Redesigning an antibody against ribonuclease P protein component 2

The target is ribonuclease P protein component 2 from Methanococcus maripaludis, part of the enzyme that trims precursor tRNA. The binding site spans helices and strands, mixing hydrophobic patches with positively charged side chains.

Target sequence: MLKTLPPTLREKKRYVALEIIYEMELSQKDVISVVRNALLNYSGVLGCSRTNPWLIDYGHPYGILRISREEVDTLRSSLSLMGEHKKKPINIRIIGISNSVKHIREKFLHVPHEPYYKVIQKLKRKGPKK

Starting antibody Fv: VH: QVQLQESGPGLVKPSETLSLTCTVSGFSVSDDDLHWVRQAPGKGLEWLGVILDEELTFYNTPFTSRLTISVDTSKNQFSLKLSSVTAADTAVYYCARLDDNNEYHWGQGTLVTVSS VL: EIVLTQSPDFQSVTPKEKVTITCRASQSVGVFLHWYQQKPDQSPKLLIKHLSILESGIPSRFSGSGSGTDFTLTINSLEAEDAATYYCQQDHGQVITFGQGTKLEIK

The predicted pose of the binder on its target:
Amino acid sequence: MLKTLPPTLREKKRYVALEIIYEMELSQKDVISVVRNALLNYSGVLGCSRTNPWLIDYGHPYGILRISREEVDTLRSSLSLMGEHKKKPINIRIIGISNSVKHIREKFLHVPHEPYYKVIQKLKRKGPKK
Amino acid sequence: QVQLQESGPGLVKPSETLSLTCTVSGFSVSDDDLHWVRQAPGKGLEWLGVILDEELTFYNTPFTSRLTISVDTSKNQFSLKLSSVTAADTAVYYCARLDDNNEYHWGQGTLVTVSS
Amino acid sequence: EIVLTQSPDFQSVTPKEKVTITCRASQSVGVFLHWYQQKPDQSPKLLIKHLSILESGIPSRFSGSGSGTDFTLTINSLEAEDAATYYCQQDHGQVITFGQGTKLEIK
Repeated sequence: MLKTLPPTLREKKRYVALEIIYEMELSQKDVISVVRNALLNYSGVLGCSRTNPWLIDYGHPYGILRISREEVDTLRSSLSLMGEHKKKPINIRIIGISNSVKHIREKFLHVPHEPYYKVIQKLKRKGPKK
Repeated sequence: QVQLQESGPGLVKPSETLSLTCTVSGFSVSDDDLHWVRQAPGKGLEWLGVILDEELTFYNTPFTSRLTISVDTSKNQFSLKLSSVTAADTAVYYCARLDDNNEYHWGQGTLVTVSS
Repeated sequence: EIVLTQSPDFQSVTPKEKVTITCRASQSVGVFLHWYQQKPDQSPKLLIKHLSILESGIPSRFSGSGSGTDFTLTINSLEAEDAATYYCQQDHGQVITFGQGTKLEIK
């Protein structure tokens, strides 16, 4: 059999661990906007559609973004070309890439037993001690 | 050929649990984003939630305490359970699949009436 | 929650005319705004994805435009089969919402 499977049957997602480096904490809404605007500026509407980014977990400064398997390099380029948000310097680093959220949490974010946003929420509630 | 078909009771009593199953063919329930959407008679569309791979779920805010979406890979089905229903939950319920090309594949919908 | 407000709720239009339906988001959704058509007793049908990308098999008389919070579905030269209810939908975040719908009827 010489034909490969149709792209829709073989196409897979990738999970990307992100670290947001910015002078202040960004909200989940801001992170979504920054990433999606970076993709739009680099790859246009069609590129954003192909990438299909979805922020599935976030606790500043870390997030997990889901994208189409074939658009990892698009995401790298988009984030590397983005230099500012609201006229302040920003950098969003890709820490790791995997086809498994569990792998992302364990290997790259080191939170093996609960979603990262819950861990960050717990740390924020405790706050720094005086 | 991708097909989705909703099934379940058409009548549910108030305070009970509404339970629906979507039987799919042409893809595996483990491979794609699987959605439930409803439409009350004469009203607009309301998204209920989605289940992703690894059984990650996201629910619309009003439903977070009442809604469960799950998969049964052995039967190639996914399901919705909505607890503590009232007349406001009367609607046509749709299952839908979002593929990697951002194309939705919808079931035909099934009317569920919540009444004594 | 991102609320999508469509205008008008209802419009009666003459065939061959241009129709414009608007959708306003309570906060920015970027390009993550989509348009659906639903005819009576049918499942919704995707027309336009990601602001302006026409879905396969949809006539070129449909187009989408807008930015950020203000979006427009345009039907150039309305056909009789375009009588339906139209919804905008956003998936900017983890929660999907629909507009309340715009019903088009033919005069």

Antibody residues carry H: for the heavy chain or L: for the light, and target residues have no prefix. Numbering runs sequentially along each chain. Structures and binding changes alike come from a model's predictions for each variant, not from measurement. Each design is built on and compared with the best so far, called the parent.

There is reason to expect that histidine in place of L:Phe32 makes binding neither stronger nor weaker. Both rings rest against Arg36 from CDR-L1, so histidine seems to do the same job, although the pose shifts. The parent stays.

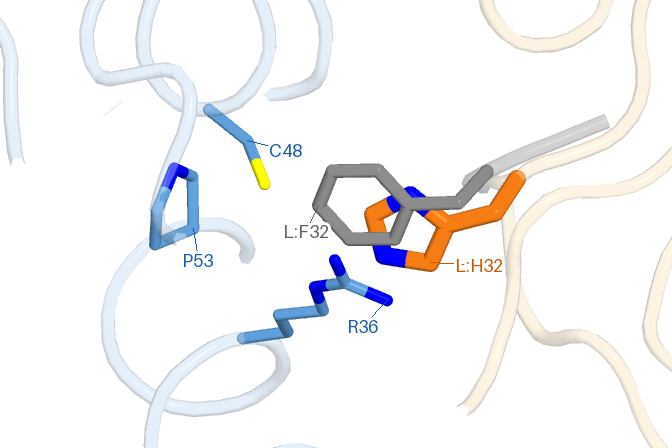
Histidine in place of L:Phe32, with the old side chain gray, the new one orange, and target residues Arg36, Cys48 and Pro53 blue. The close-ups each come from a single predicted structure, whose polar contacts are dashed; some don't hold up in repeat predictions, and the text doesn't count them.

Glutamate in place of L:Phe32 yields a binder predicted to match the parent. It still lies against Arg36 and adds a salt bridge to it, while L:Val31 loses Leu40. The complementary charge brings no net benefit, and phenylalanine stays.

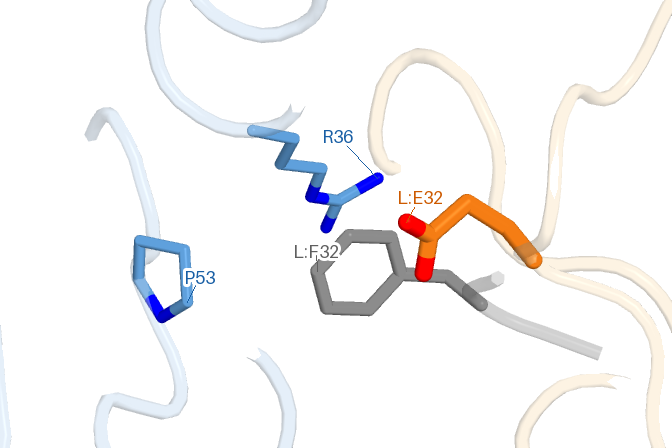
Glutamate in place of L:Phe32, with Arg36 and Pro53.

Tyrosine in place of H:Asp100, in CDR-H3, is neutral for predicted binding. The aspartate forms a salt bridge with Lys13, whereas tyrosine finds no lasting partner. The antibody shifts, gaining contacts near the target's C-terminus and losing those of L:Ile53. The substitution is dropped.

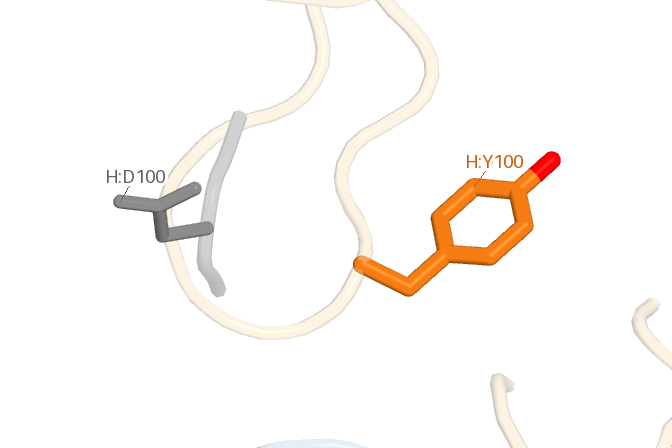
Tyrosine in place of H:Asp100, with the old binder laid onto the new pose.

Tryptophan in place of H:Asp100 registers as no change in modelled binding. In a shifted pose, it trades the salt bridge for a hydrogen bond to the Arg10 backbone and broad packing that includes Lys13, Asn52 and Arg66. Touching more of the target need not improve a design, and the parent stands.

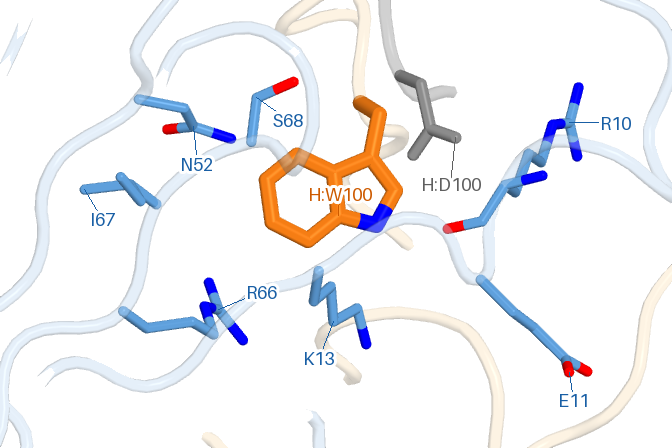
Tryptophan in place of H:Asp100, with Arg10, Lys13, Asn52 and Arg66.

Between the parent and a design with glycine in place of L:Ile53, the better predicted binder is neither. Glycine gives up this CDR-L2 residue's hydrophobic contact with Val45 and Leu46. New heavy-chain contacts with Tyr15 and Leu55 may compensate. Isoleucine stays.

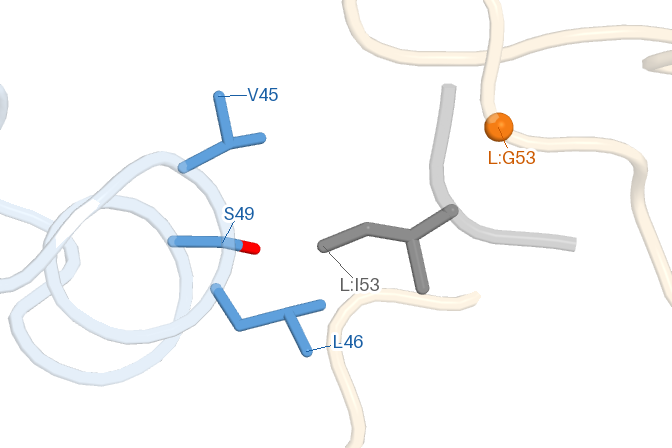
Glycine in place of L:Ile53, with Val45, Leu46 and Ser49.

Set against the parent, valine in place of L:Gln94 is judged far worse in predicted binding. From CDR-L3, glutamine lies against Trp54 and Leu55 and hydrogen-bonds to the Leu55 backbone. Valine is shorter and its side chain cannot make that bond, a plausible cause, though the variant gives no reliable pose to inspect. Glutamine stays.

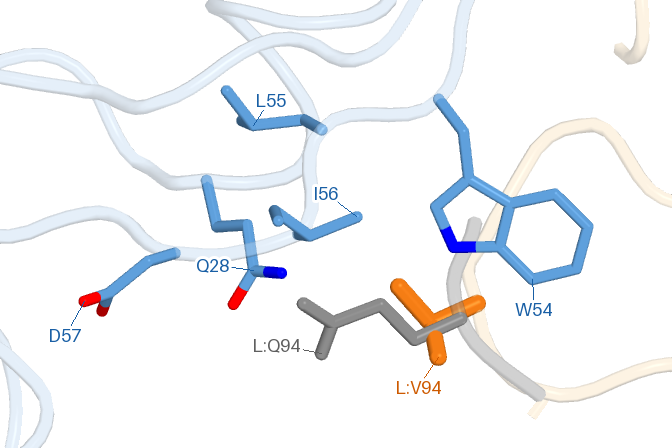
Valine in place of L:Gln94, with Trp54, Leu55 and Ile56.

There is reason to expect that glycine in place of H:Glu55, together with tryptophan in place of L:Phe32, makes binding stronger. Neither residue at H:55, in CDR-H2, holds a steady contact, while the larger ring at L:32 keeps Arg36 and reaches Cys48. The pose shifts, and Lys13 pairs with H:Asp33 and H:Asp53 instead of H:Asp100. The credit cannot be divided, and both substitutions enter the new parent.

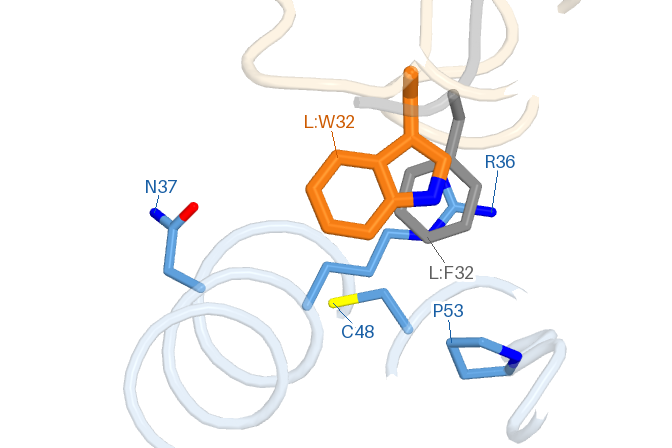
Tryptophan in place of L:Phe32, with Arg36, Asn37, Cys48 and Pro53.

Tyrosine in place of H:Leu52 yields a binder predicted to be far tighter. Leucine at this CDR-H2 position touches Ile56, and tyrosine covers Trp54 too. Elsewhere, L:Val31 gains Cys48 and the L:His92 backbone bonds to Arg36, while salt bridges to Lys12 and Lys13 go. The gain may reflect this wider resettling as well as the ring itself. This design becomes the parent.

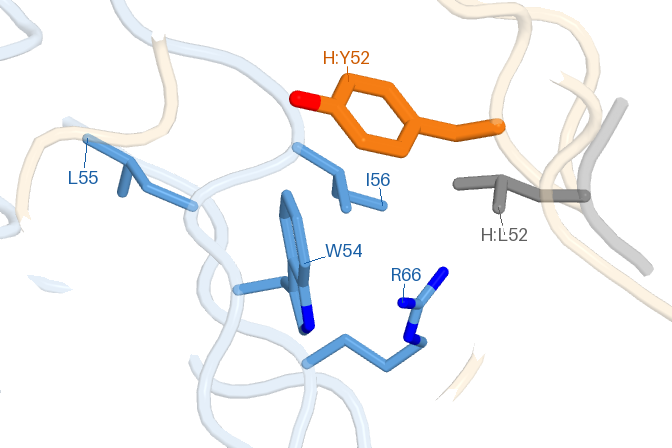
Tyrosine in place of H:Leu52, with Trp54, Ile56 and Arg66.

Leucine in place of H:Asn101, in CDR-H3, neither helps nor hinders modelled binding. Asparagine only grazes Asn52, while leucine settles against it and bonds to Lys12 through its own backbone. Losing the hydrogen bond from L:His50 to Ser49 may offset this, and the substitution is set aside.

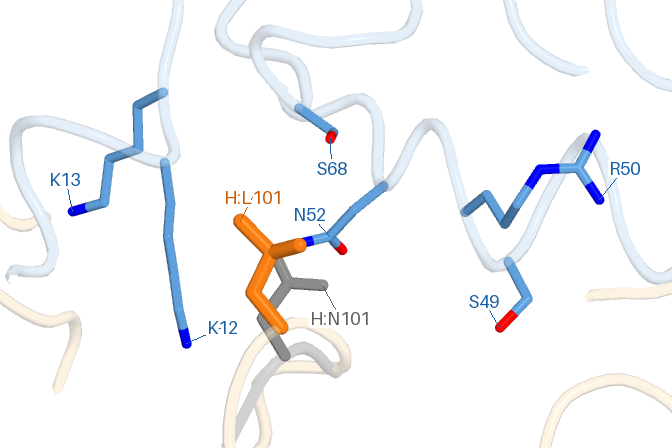
Leucine in place of H:Asn101, with Lys12, Ser49 and Asn52.

Threonine in place of H:Phe58, with methionine in place of L:Ile53, is a predicted regression from the parent. The small threonine loses phenylalanine's contact with Gln28, while methionine keeps Val45 and Leu46 and adds Ser49. Removing the ring from CDR-H2 could be the cost, but the pair does not isolate it. Neither is kept.

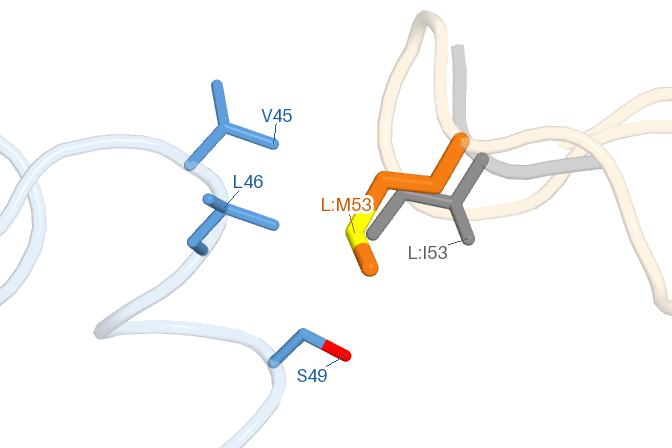
Methionine in place of L:Ile53, with Val45, Leu46 and Ser49.

Between the parent and a design with leucine in place of L:Gly93, the better predicted binder is the variant, by a slight margin. Glycine in CDR-L3 merely brushes the helix bearing Lys29, Ile32 and Ser33. Leucine rests against Lys29 and Ser33, probably filling spare room, and is carried forward.

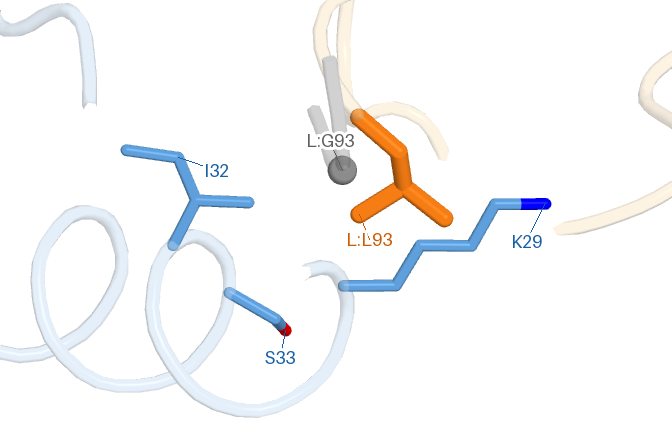
Leucine in place of L:Gly93, with Lys29, Ile32 and Ser33.

Compared with this parent, leucine in place of H:Tyr52 is judged equivalent in predicted binding. The reversal removes a hydrogen bond that tyrosine now makes to the Ile56 backbone. Here, however, leucine reaches both Trp54 and Ile56, which may be why the earlier large gain is not undone. Tyrosine stays.

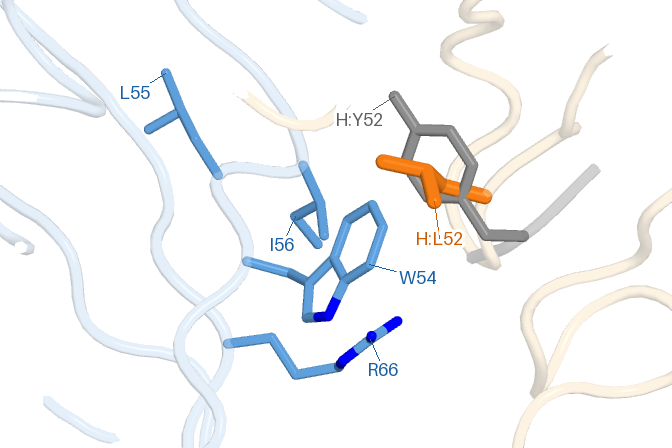
Leucine in place of H:Tyr52, with Trp54, Ile56 and Arg66.

There is reason to expect that tyrosine in place of L:His92 makes binding stronger. This CDR-L3 position keeps the hydrogen bond from its backbone to Arg36, and tyrosine adds packing against Ser33 and Arg36 and a hydrogen bond to Asn37. A longer aromatic with a polar tip seems to suit this polar helix face, and the design becomes the parent.

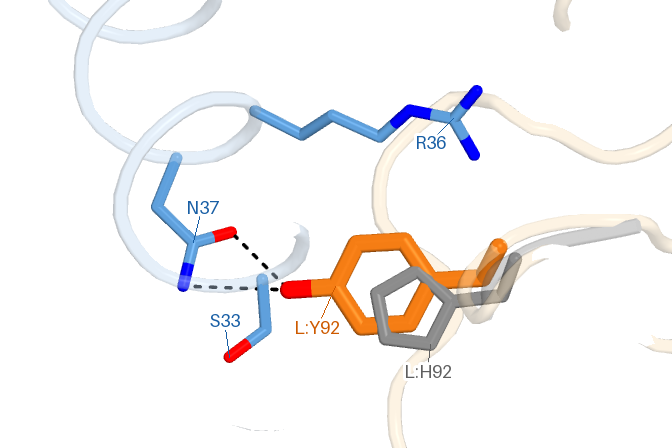
Tyrosine in place of L:His92, with Ser33, Arg36 and Asn37.

Methionine in place of L:Ile53, with glutamate in place of L:Asp91, yields a binder computed to be on a par with the parent. Methionine again adds Ser49, while H:Asn102 loses its bond to that residue. L:91, in CDR-L3, binds Arg36 through its backbone, which either acid can supply. Neither substitution is kept.

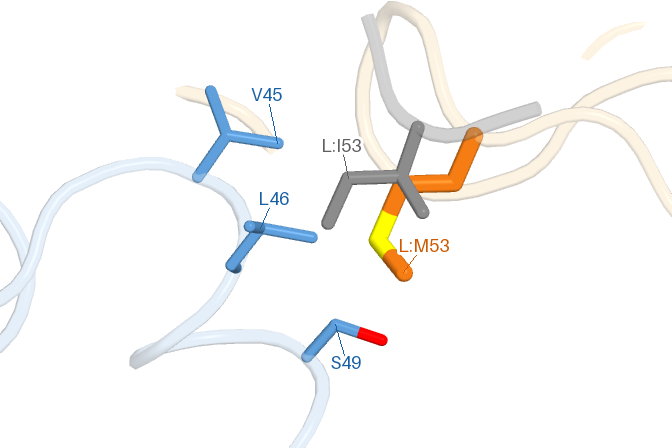
Methionine in place of L:Ile53, with Val45, Leu46 and Ser49.

Leucine in place of H:Tyr52, with glycine in place of H:Asn102, is neutral for predicted binding. Leucine keeps Trp54 and Ile56 without tyrosine's hydrogen bond, and glycine forfeits the CDR-H3 bonds to Asn52 and the Ser49 backbone. New contacts, including a salt bridge from H:Asp32 to Lys13, may make up the difference. The parent stands.

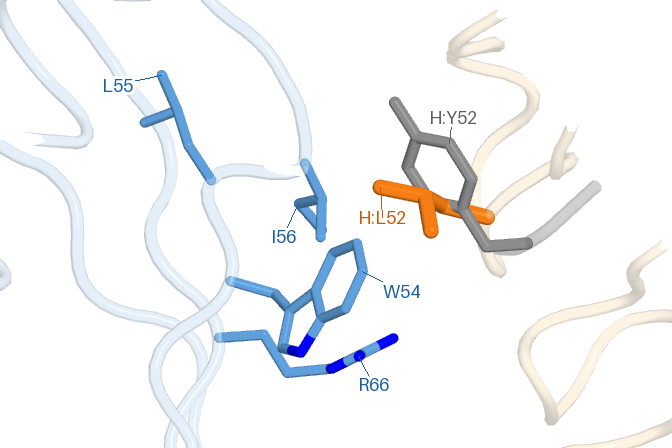
Leucine in place of H:Tyr52, with Trp54, Leu55 and Ile56.

Glutamine in place of H:Asp33, in CDR-H1, registers as a slight regression in modelled binding. The neutral amide leans on Trp54 but cannot replace the salt bridge to Arg66, and H:Tyr52 loses its bond to the Ile56 backbone. A negative charge appears useful here, and aspartate stays.

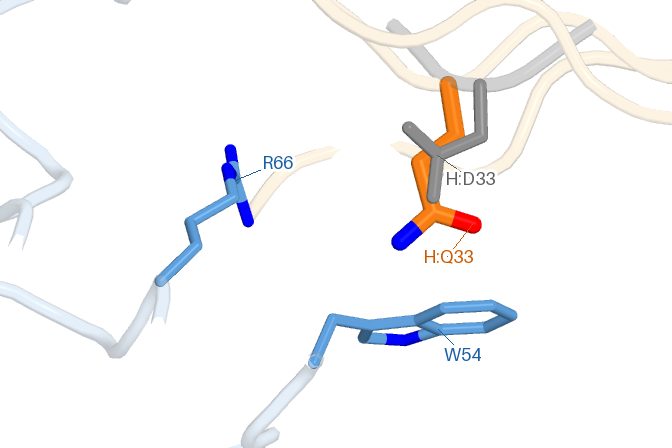
Glutamine in place of H:Asp33, with Trp54 and Arg66.

Between the current parent and a design with only leucine in place of H:Tyr52, neither is predicted to bind better. The hydrogen bond to Ile56 again disappears while packing against Trp54 and Ile56 survives, suggesting that covering this patch matters more than the hydroxyl. Tyrosine is retained.

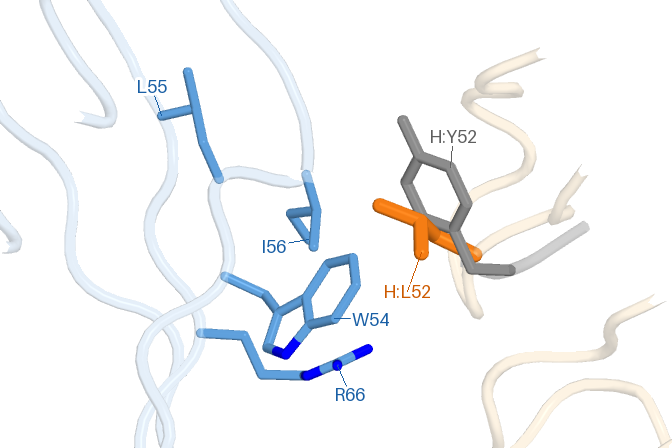
Leucine in place of H:Tyr52, with Trp54, Ile56 and Arg66.

Set against the parent, tryptophan in place of L:Leu93 is judged worse in predicted binding. It keeps Lys29, reaches Ile32 and exchanges packing for a hydrogen bond at Ser33. Yet CDR-H2 loses contacts with Trp54, Ile56 and Tyr117, so the bulky ring may disturb how the heavy chain sits. Leucine stays.

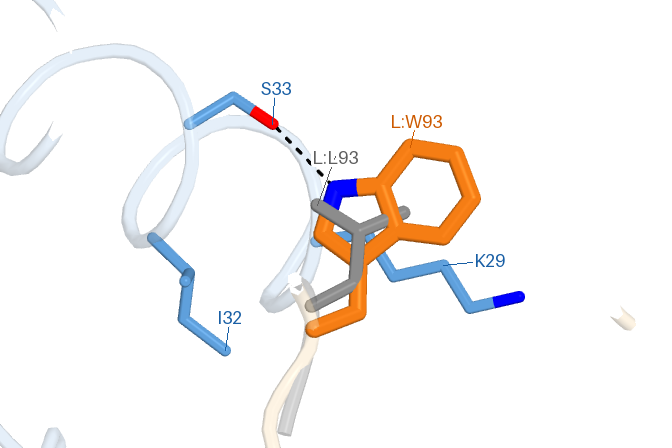
Tryptophan in place of L:Leu93, with Lys29, Ile32 and Ser33.

There is reason to expect that glycine in place of H:Asp100 leaves binding about the same. Aspartate now rests against Lys12, whereas glycine only skims Ser49 and Asn52. Its neighbors H:Asp99 and H:Asn101 gain hydrogen bonds to Asn52, suggesting an adaptable loop. The parent is unchanged.

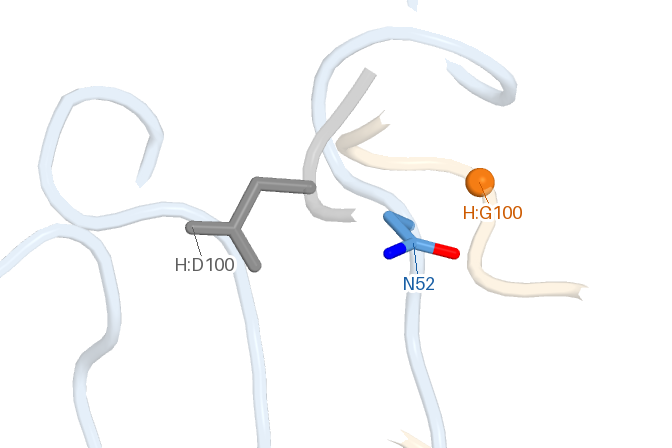
Glycine in place of H:Asp100, with Asn52 and the old binder laid onto the new pose.

The best design overall carries H:Tyr52, H:Gly55, L:Trp32, L:Tyr92 and L:Leu93. It is predicted to bind far better than the starting antibody, with a confidently modelled interface.

Final sequence: VH: QVQLQESGPGLVKPSETLSLTCTVSGFSVSDDDLHWVRQAPGKGLEWLGVIYDEGLTFYNTPFTSRLTISVDTSKNQFSLKLSSVTAADTAVYYCARLDDNNEYHWGQGTLVTVSS VL: EIVLTQSPDFQSVTPKEKVTITCRASQSVGVWLHWYQQKPDQSPKLLIKHLSILESGIPSRFSGSGSGTDFTLTINSLEAEDAATYYCQQDYLQVITFGQGTKLEIK

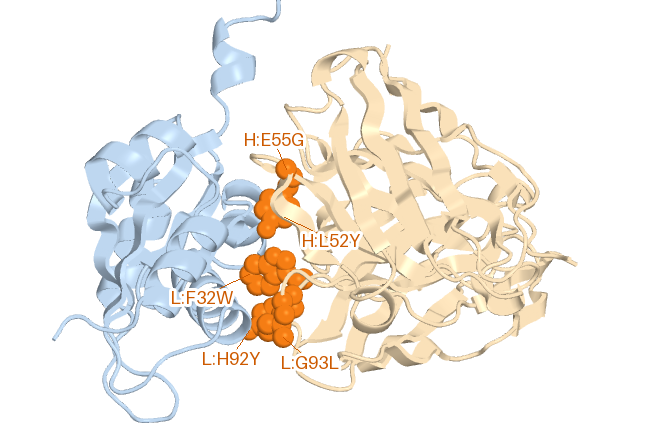
The final complex, with the target pale blue, the binder pale orange and side chains that differ from the start as orange spheres.

The predictions favor a binder that covers both the strand from Trp54 to Ile56 and the helix from Lys29 to Asn37. On the strand, that means glutamine at L:94 to bond with the target's backbone, and a side chain at H:52 that spans Trp54 and Ile56. Tyrosine brings a large gain there, though leucine matches it in later parents. Nearby, aspartate at H:33 is slightly preferred opposite Arg66.

On the helix, they favor tyrosine at L:92 and, modestly, a medium-sized hydrophobic residue such as leucine at L:93. Tryptophan at L:32 and glycine at H:55 are supported only as a pair. H:100 accepts very different side chains without gain, and L:53 can lose its side chain without evident cost.

The predictions argue against valine at L:94, a residue as bulky as tryptophan at L:93, losing the charge at H:33, and combining threonine at H:58 with methionine at L:53.